Mutational analysis of a minibinder against a restriction-modification specificity protein

A tryptophan on a strand, beside a group of largely hydrophobic helical residues, marked the site examined on the target, a Type I restriction modification DNA specificity family protein from Bacillota. All structures and outcomes reported here were computed rather than measured, and real binding may differ.

Target sequence, possibly a single domain: MRFEKDWGRLGLKLSDWKKVKLSELGTIVGGGTPSTKKEEYYGGDIPWITPKDLANFGERYIEHGSRNITLAGLENSSAKILPVGSILFSSRAPIGYIAIASNNVSTNQGFKSIIPNSDVDSLFLYYLLKFNKDKIENMGSGTTFKEVSASIMKSIEVFIPTEIVEQRKISAILGAIDDKIENNKKINHHLVA

Starting minibinder, 83 residues: MEKVRLGLSDEDEKFLFEIALRAVEQVKAAAAGTGSGRLDLTEEQKKRVYAVIDKIKKNAEEGSPEDLVANAMYAVIDFTLAQ

Co-folded model of the target and the binder:
């Protein structure tokens, strides 16, 4: 059909998309908080991201937050290492802060993050979650402080191009837009200073 | 195979596609350093392109493929019009 061929030039041929659960796109990982009574669990070289680190972040890629934990802190808590390319998604207070790990990082319990499978483009998954943010937030439970559980995150149904090359067509376009926006912010900051 | 529909007339779909293609080309040119990234439309064309995108979103469920397409097109077009 005429429209499918035309839209395929933009990576938007929707017949090439599949409906899947988020758990089929990667491993859903929660975070942890080492005991704050043990000073030896904090500091060190392991970034430890909290939702506060993303509150006014304004970028896609996060390398570190305001605090680190030590190897002892990691080993003596439920915190886990998220490799480069993992998508951090805040699951409470608030739901829907999103970033891509550009370093090996850990998080507190305020996240349900995704370590993408090898056939899933990290940048595409970032935008996929951004575009589904309201849907995900509405699936949260609680009346005063909504939270998205690991079980809920795993069950969320989304649409994704079957082929990673098609995912990359879309993420490259959106990423180029965000690259330009981020560069303009840096330029404006220098001009004001 | 079931065809995905945007809920648009053929005229509206052709109009949206042509504008979206031009906008994507501007984004690519800007990223490559070979162009401004600017899309120049008349005020009538601007109103129409946003109205057509809104038609898609009104007919699509949140998170559907049609909704995601509309969001991506909005991002590309809105960005290039602001350059």
């Amino acid at each position: 059909m005429r429209f499918e061929k035309d839209w395929g030039r933009l990576g938007l041929k929707l017949s090439d998309w599949k409906k899947v659960k988020l758990s089929e796109l990667g491993t859903i990982v929660g975070g942890g908080t080492p005991s704050t009574k043990k000073e030896e669990y904090y500091g060190g070289d392991i970034p430890w991201i909290t939702p506060k680190d993303l509150a006014n972040f304004g970028e896609r890629y996060i390398e570190h937050g305001s605090r680190n934990i030590t190897l002892a802190g990691l080993e003596n808590s439920s915190a886990k290492i998220l490799p480069v390319g993992s998508i951090l998604f805040s699951s409470r207070a608030p739901i829907g802060y999103i970033a891509i790990a550009s370093n090996n990082v850990s998080t507190n319990q305020g996240f349900k993050s995704i370590i993408p499978n090898s056939d899933v483009d990290s940048l595409f998954l970032y935008y996929l979650l951004k575009f589904n943010k309201d849907k995900i937030e509405n699936m949260g439970s609680g009346t005063t402080f909504k939270e998205v559980s690991a079980s809920i995150m795993k069950s969320i149904e989304v649409f994704i191009p079957t082929e990673i090359v098609e995912q990359r067509k879309i993420s490259a376009i959106l990423g180029a837009i965000d690259d330009k926006i981020e560069n303009n912010k840096k330029i404006n900051h220098h001009l004001v200073a | 195979m079931e065809k995905v529909r945007l809920g648009l007339s053929d005229e509206d779909e052709k109009f949206l596609f042509e504008i979206a293609l031009r906008a994507v080309e501007q984004v690519k040119a800007a990223a490559a350093g070979t162009g401004s990234g600017r899309l120049d439309l008349t005020e009538e064309q601007k109103k129409r392109v946003y109205a057509v995108i809104d038609k898609i979103k009104k007919n699509a469920e949140e998170g559907s493929p049609e909704d995601l397409v509309a969001n991506a097109m909005y991002a590309v077009i809105d960005f290039t019009l602001a350059q």

Each variant was made from the best design at that point, called the reference, and compared with it. All mutations were in the binder.

1. Introduced into the starting design, L21Y lowered the predicted affinity. In helix 1, L21 had only grazed target R9 and L10. The variant could not be placed reliably on the target, so poor accommodation of the larger ring remained a conjecture.

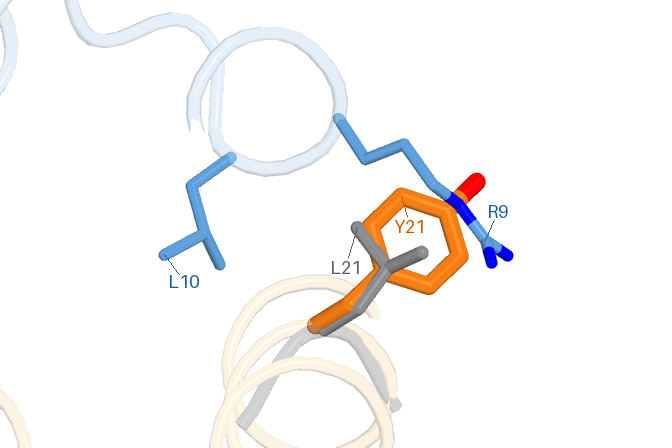
L21Y near target R9 and L10, with the old side chain in gray, the new one in orange and target residues in blue. Here and below, any dashes link polar atoms that lie close in one sampled model; the text counts only contacts that most of the models share.

2. The binding prediction for E2V was a large gain. E2, in the N-terminal loop, had made no stable contact, whereas V2 lay against target W17 and F159 and formed a backbone hydrogen bond with W17. Binder V4 also gained a backbone bond to target L14 and contact with W17. Valine favors extended backbones and may have helped settle this segment along the target. E2V was carried forward.

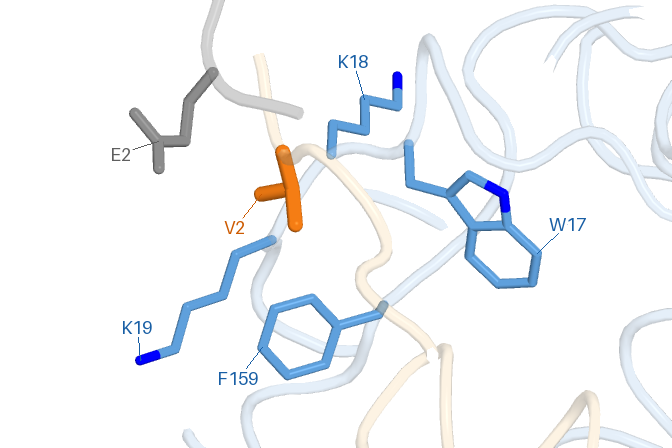
E2V with target W17, K18, K19 and F159, the earlier binder superposed on the new pose.

3. With E13D, the complex was predicted to form less readily. This helix 1 residue kept its hydrogen bond to target W7 but lost its packing against F3 and W7. Aspartate is one methylene shorter than glutamate and probably offered these rings too little surface.

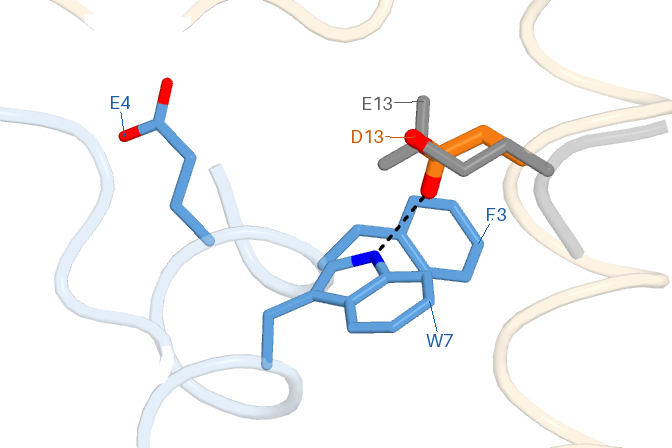
E13D beside target F3, E4 and W7.

4. The V4K variant was expected to bind far more loosely. K4 retained neither the backbone bond to target L14 nor the contacts with L14 and W17, and binder V2 also came away from target W17 and F159. A charged side chain at this nonpolar spot appeared to release the N-terminal segment.

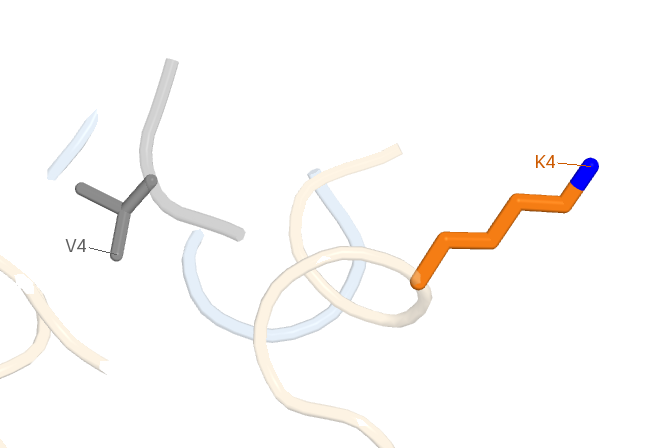
V4K, with the earlier binder superposed on the new pose.

5. Introduced into helix 1, A30Q left the modelled affinity about the same. Glutamine rested against target K180, which alanine had scarcely reached. Contact between these flexible polar side chains seemed to add little, and the mutation was not kept.

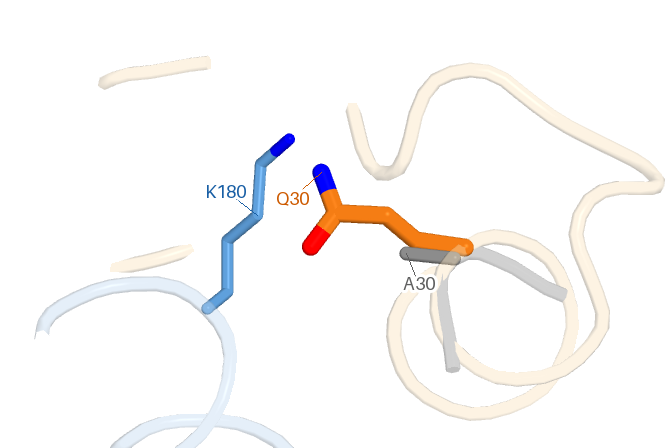
A30Q next to target K180.

6. The computed result for Q83T was a loss of binding. Neither residue at the binder's C-terminus engaged the target consistently, so the contacts did not explain it.

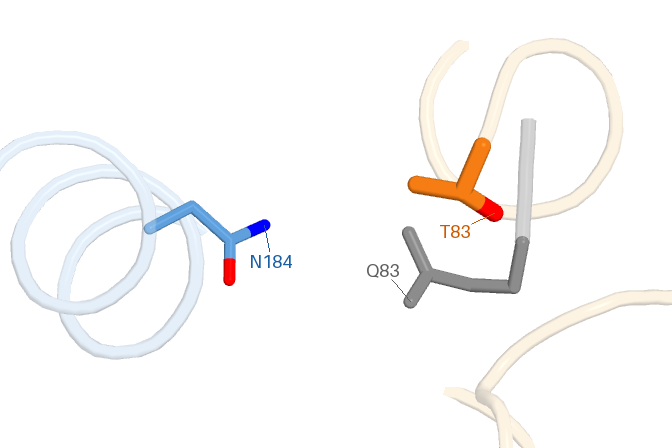
Q83T with target N184.

7. Upon L21A+T80V, the modelled complex formed far less readily. In the reference, L21 lay against target L10, which A21 only brushed. Position 80, in helix 3, had no lasting target contact before or after. Reduced hydrophobic coverage of L10 was a plausible cause, although an effect of T80V could not be excluded.

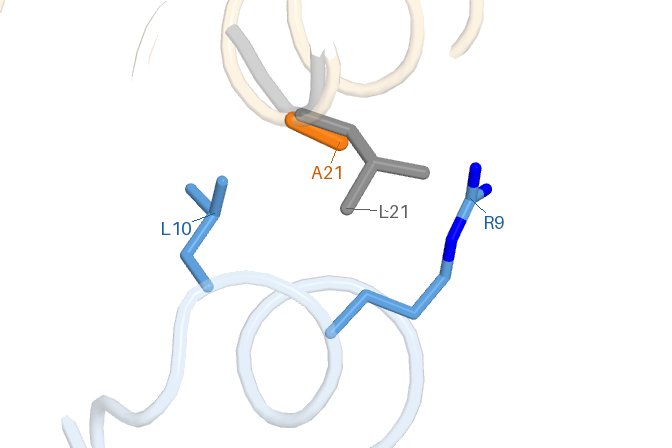
L21A near target R9 and L10.

8. The S64F variant was predicted to bind much more weakly. S64, in the loop preceding helix 3, had lightly touched target F159. No dependable pose emerged for the variant, perhaps because the loop lacked room for an aromatic ring.

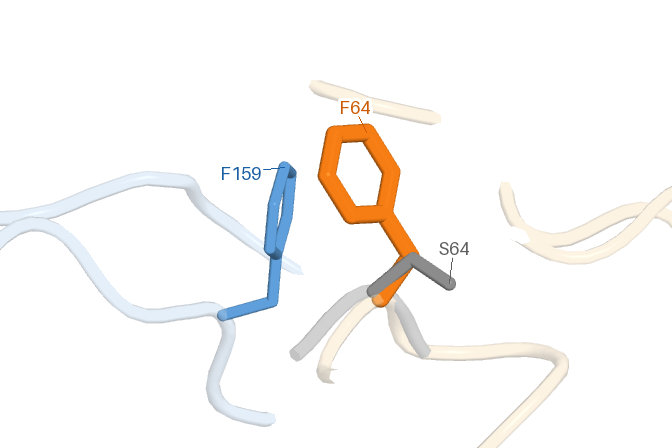
S64F beside target F159.

9. Placed in the N-terminal loop, V4I reduced the expected affinity. Isoleucine preserved the backbone bond to target L14 and the packing with L14 and W17, so the contacts gave no explanation. The extra methyl group may simply have fitted less well.

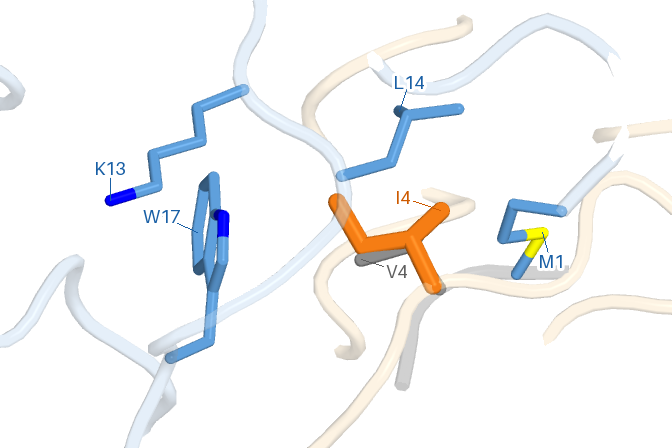
V4I among target M1, K13, L14 and W17.

10. The binding prediction for V24A+L68M was a large loss. In helix 1, V24 had bridged target L10 and I173, while alanine kept only a faint contact with L10. In helix 3, M68 retained target W17, F124 and F131 and added L128. This pattern pointed to a gap at position 24, but neither mutation was tested alone.

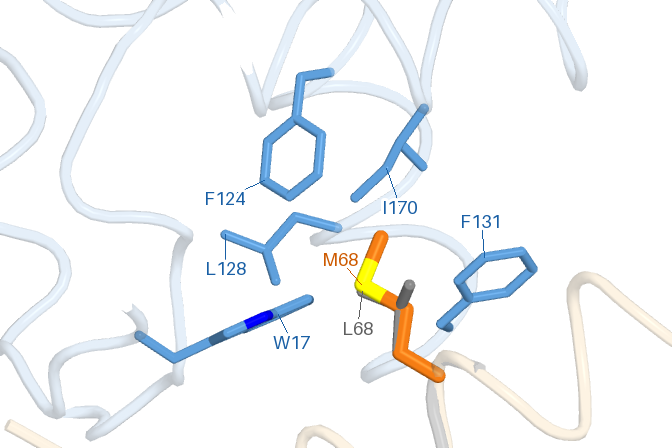
L68M with target W17, F124, L128, F131 and I170.

11. With A72Y, the complex was computed to form far more readily. From helix 3, A72 had hardly reached target L174. Tyrosine lay against target L12, I170, I173 and L174 and formed a hydrogen bond to the backbone of L10. The ring probably filled a vacant hydrophobic pocket while its hydroxyl found a polar partner, outweighing the contacts that binder L16 and A20 lost with target W7. The reference became E2V+A72Y.

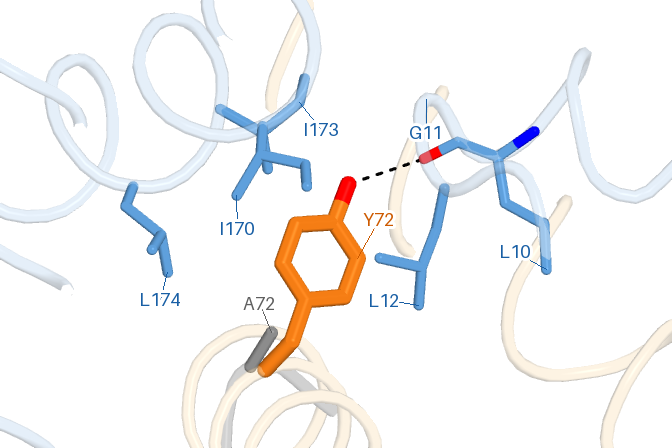
A72Y among target L10, G11, L12, I170, I173 and L174.

12. The K14L variant was expected to bind about as tightly as the reference. This helix 1 position traded a marginal contact with target F3 for packing against K5, and binder E13 gained a salt bridge to K5. Binder V27 lost target I173, possibly offsetting these additions. K14L was not retained.

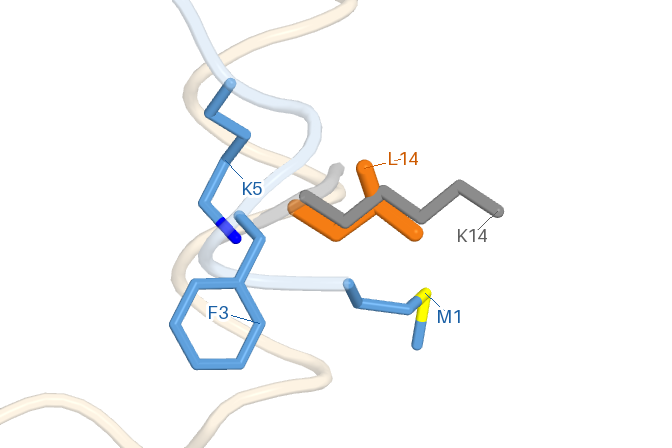
K14L near target M1, F3 and K5.

13. Introduced into helix 3, F79M sharply lowered the predicted affinity. Methionine still met target I177 and K180 but no longer I181, and binder V24 and V27 both lost target I173. The broad, rigid ring probably covered this helical face better than a flexible chain and supported the neighboring packing.

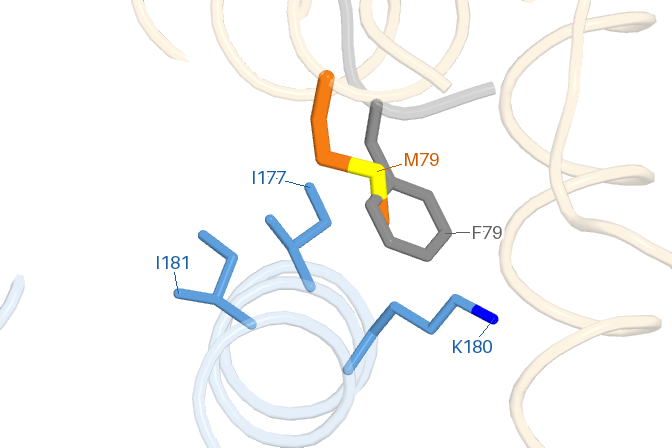
F79M beside target I177, K180 and I181.

14. The computed result for V2E+E62I was essentially no change in binding. E2 lost its packing with target W17 and F159 but, unlike in the starting design, had backbone bonds to D16 and W17. In the loop before helix 3, I62 gave up a hydrogen bond to the backbone of target K135 but removed a negative charge near target D134. The effects may have cancelled, or valine may have mattered less once Y72 was present. The reference was unchanged.

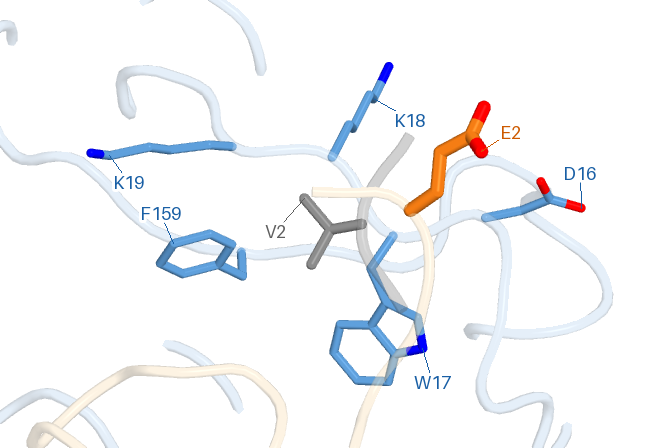
V2E with target D16, W17, K18, K19 and F159.

15. Upon E13Q, the modelled complex formed about as readily as before. Glutamine lay against target W7 as glutamate had. Taken with E13D, this suggested that length mattered more than charge here. E13 was kept.

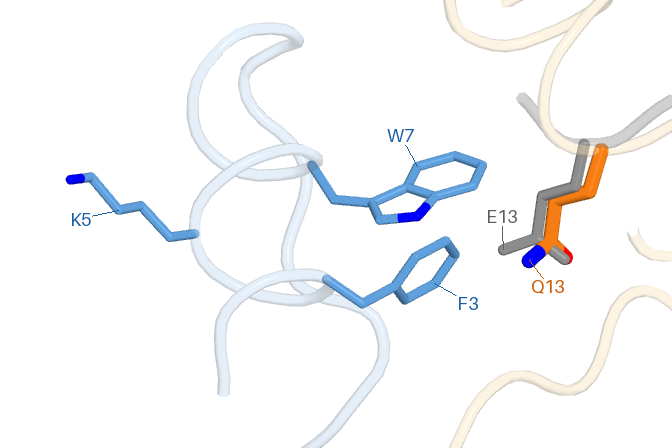
E13Q near target F3, K5 and W7.

16. The K14D+L68F variant was predicted to bind more tightly. Whereas K14 had only skimmed target F3, D14 formed salt bridges with target R2 and K5, and binder E13 also paired with K5. F68 kept target W17, F124 and F131 and extended to L128 and I170. Charge complementarity and fuller hydrophobic packing may both have contributed, but their shares could not be separated. Both mutations were carried forward.

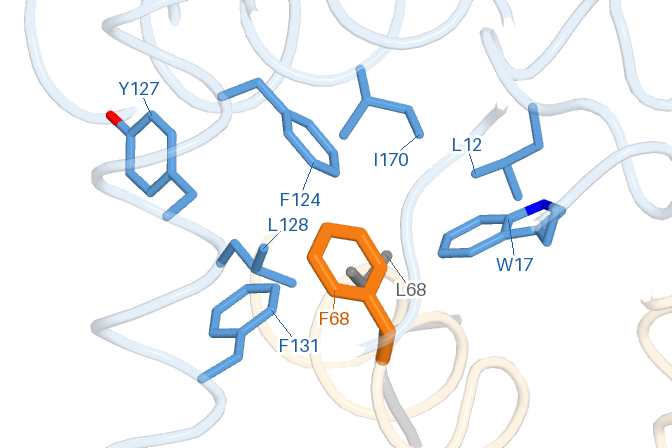
L68F among target residues including W17, F124, L128, F131 and I170.

17. Introduced together, V2W+G63I greatly reduced the expected affinity. V2 had fitted against target W17 and F159, and loop residue G63 had bordered target N132, K135 and F159. The variant's placement was too uncertain for contacts to be assigned. Either larger side chain could have crowded the region around F159.

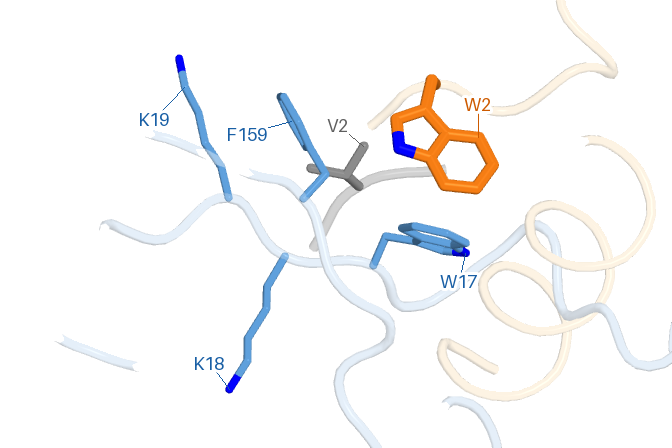
V2W with target W17, K18, K19 and F159, the variant superposed on the earlier design's pose.

18. The binding prediction for G63A was little or no change. Alanine made closer contact with target K135, while binder E62 lost its hydrogen bond to that residue's backbone. A methyl group appeared to be tolerated without net benefit, and G63 was kept.

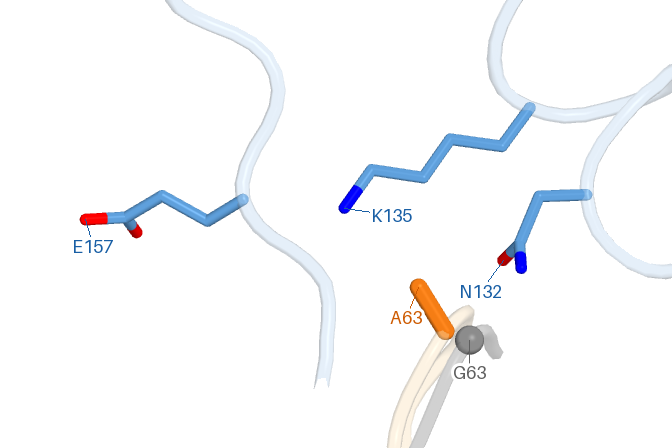
G63A near target N132, K135 and E157.

The best design overall was variant 16, which carried E2V+K14D+L68F+A72Y. It was predicted to bind far better than the starting design, with a confidently modelled interface.

Final sequence: MVKVRLGLSDEDEDFLFEIALRAVEQVKAAAAGTGSGRLDLTEEQKKRVYAVIDKIKKNAEEGSPEDFVANYMYAVIDFTLAQ

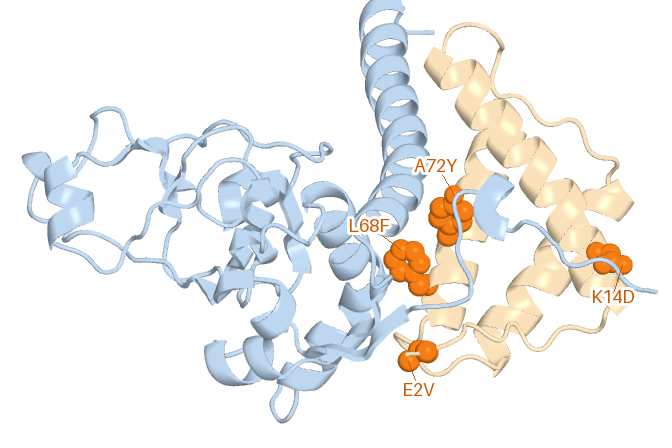
The final complex, with the target in pale blue, the binder in pale orange and the side chains of E2V+K14D+L68F+A72Y as orange spheres.

Overall, the predictions favored a binder that presented aromatic side chains from helix 3 to the target's hydrophobic surface. The clearest cases were Y72, which occupied the space among target L12, I170, I173 and L174 while bonding to the L10 backbone, and F79, which covered target I177 and I181. F68, beside target W17, F124 and F131, was favored jointly with an acidic D14 facing target R2 and K5. In helix 1, the results supported medium aliphatic residues at positions 21 and 24 over target L10, although V24 was changed only in a pair, and a side chain of glutamate's length at position 13 against target W7.

At the N-terminus, the predictions favored backbone pairing with target L14, D16 and W17, with valine at position 4 and, less strictly, at position 2. They disfavored lysine or even isoleucine at position 4, shorter side chains at established contacts, and bulky rings at positions 21 and 64. Enlarging positions 2 and 63 together was also unfavorable, so compact residues were the safer choice around target F159.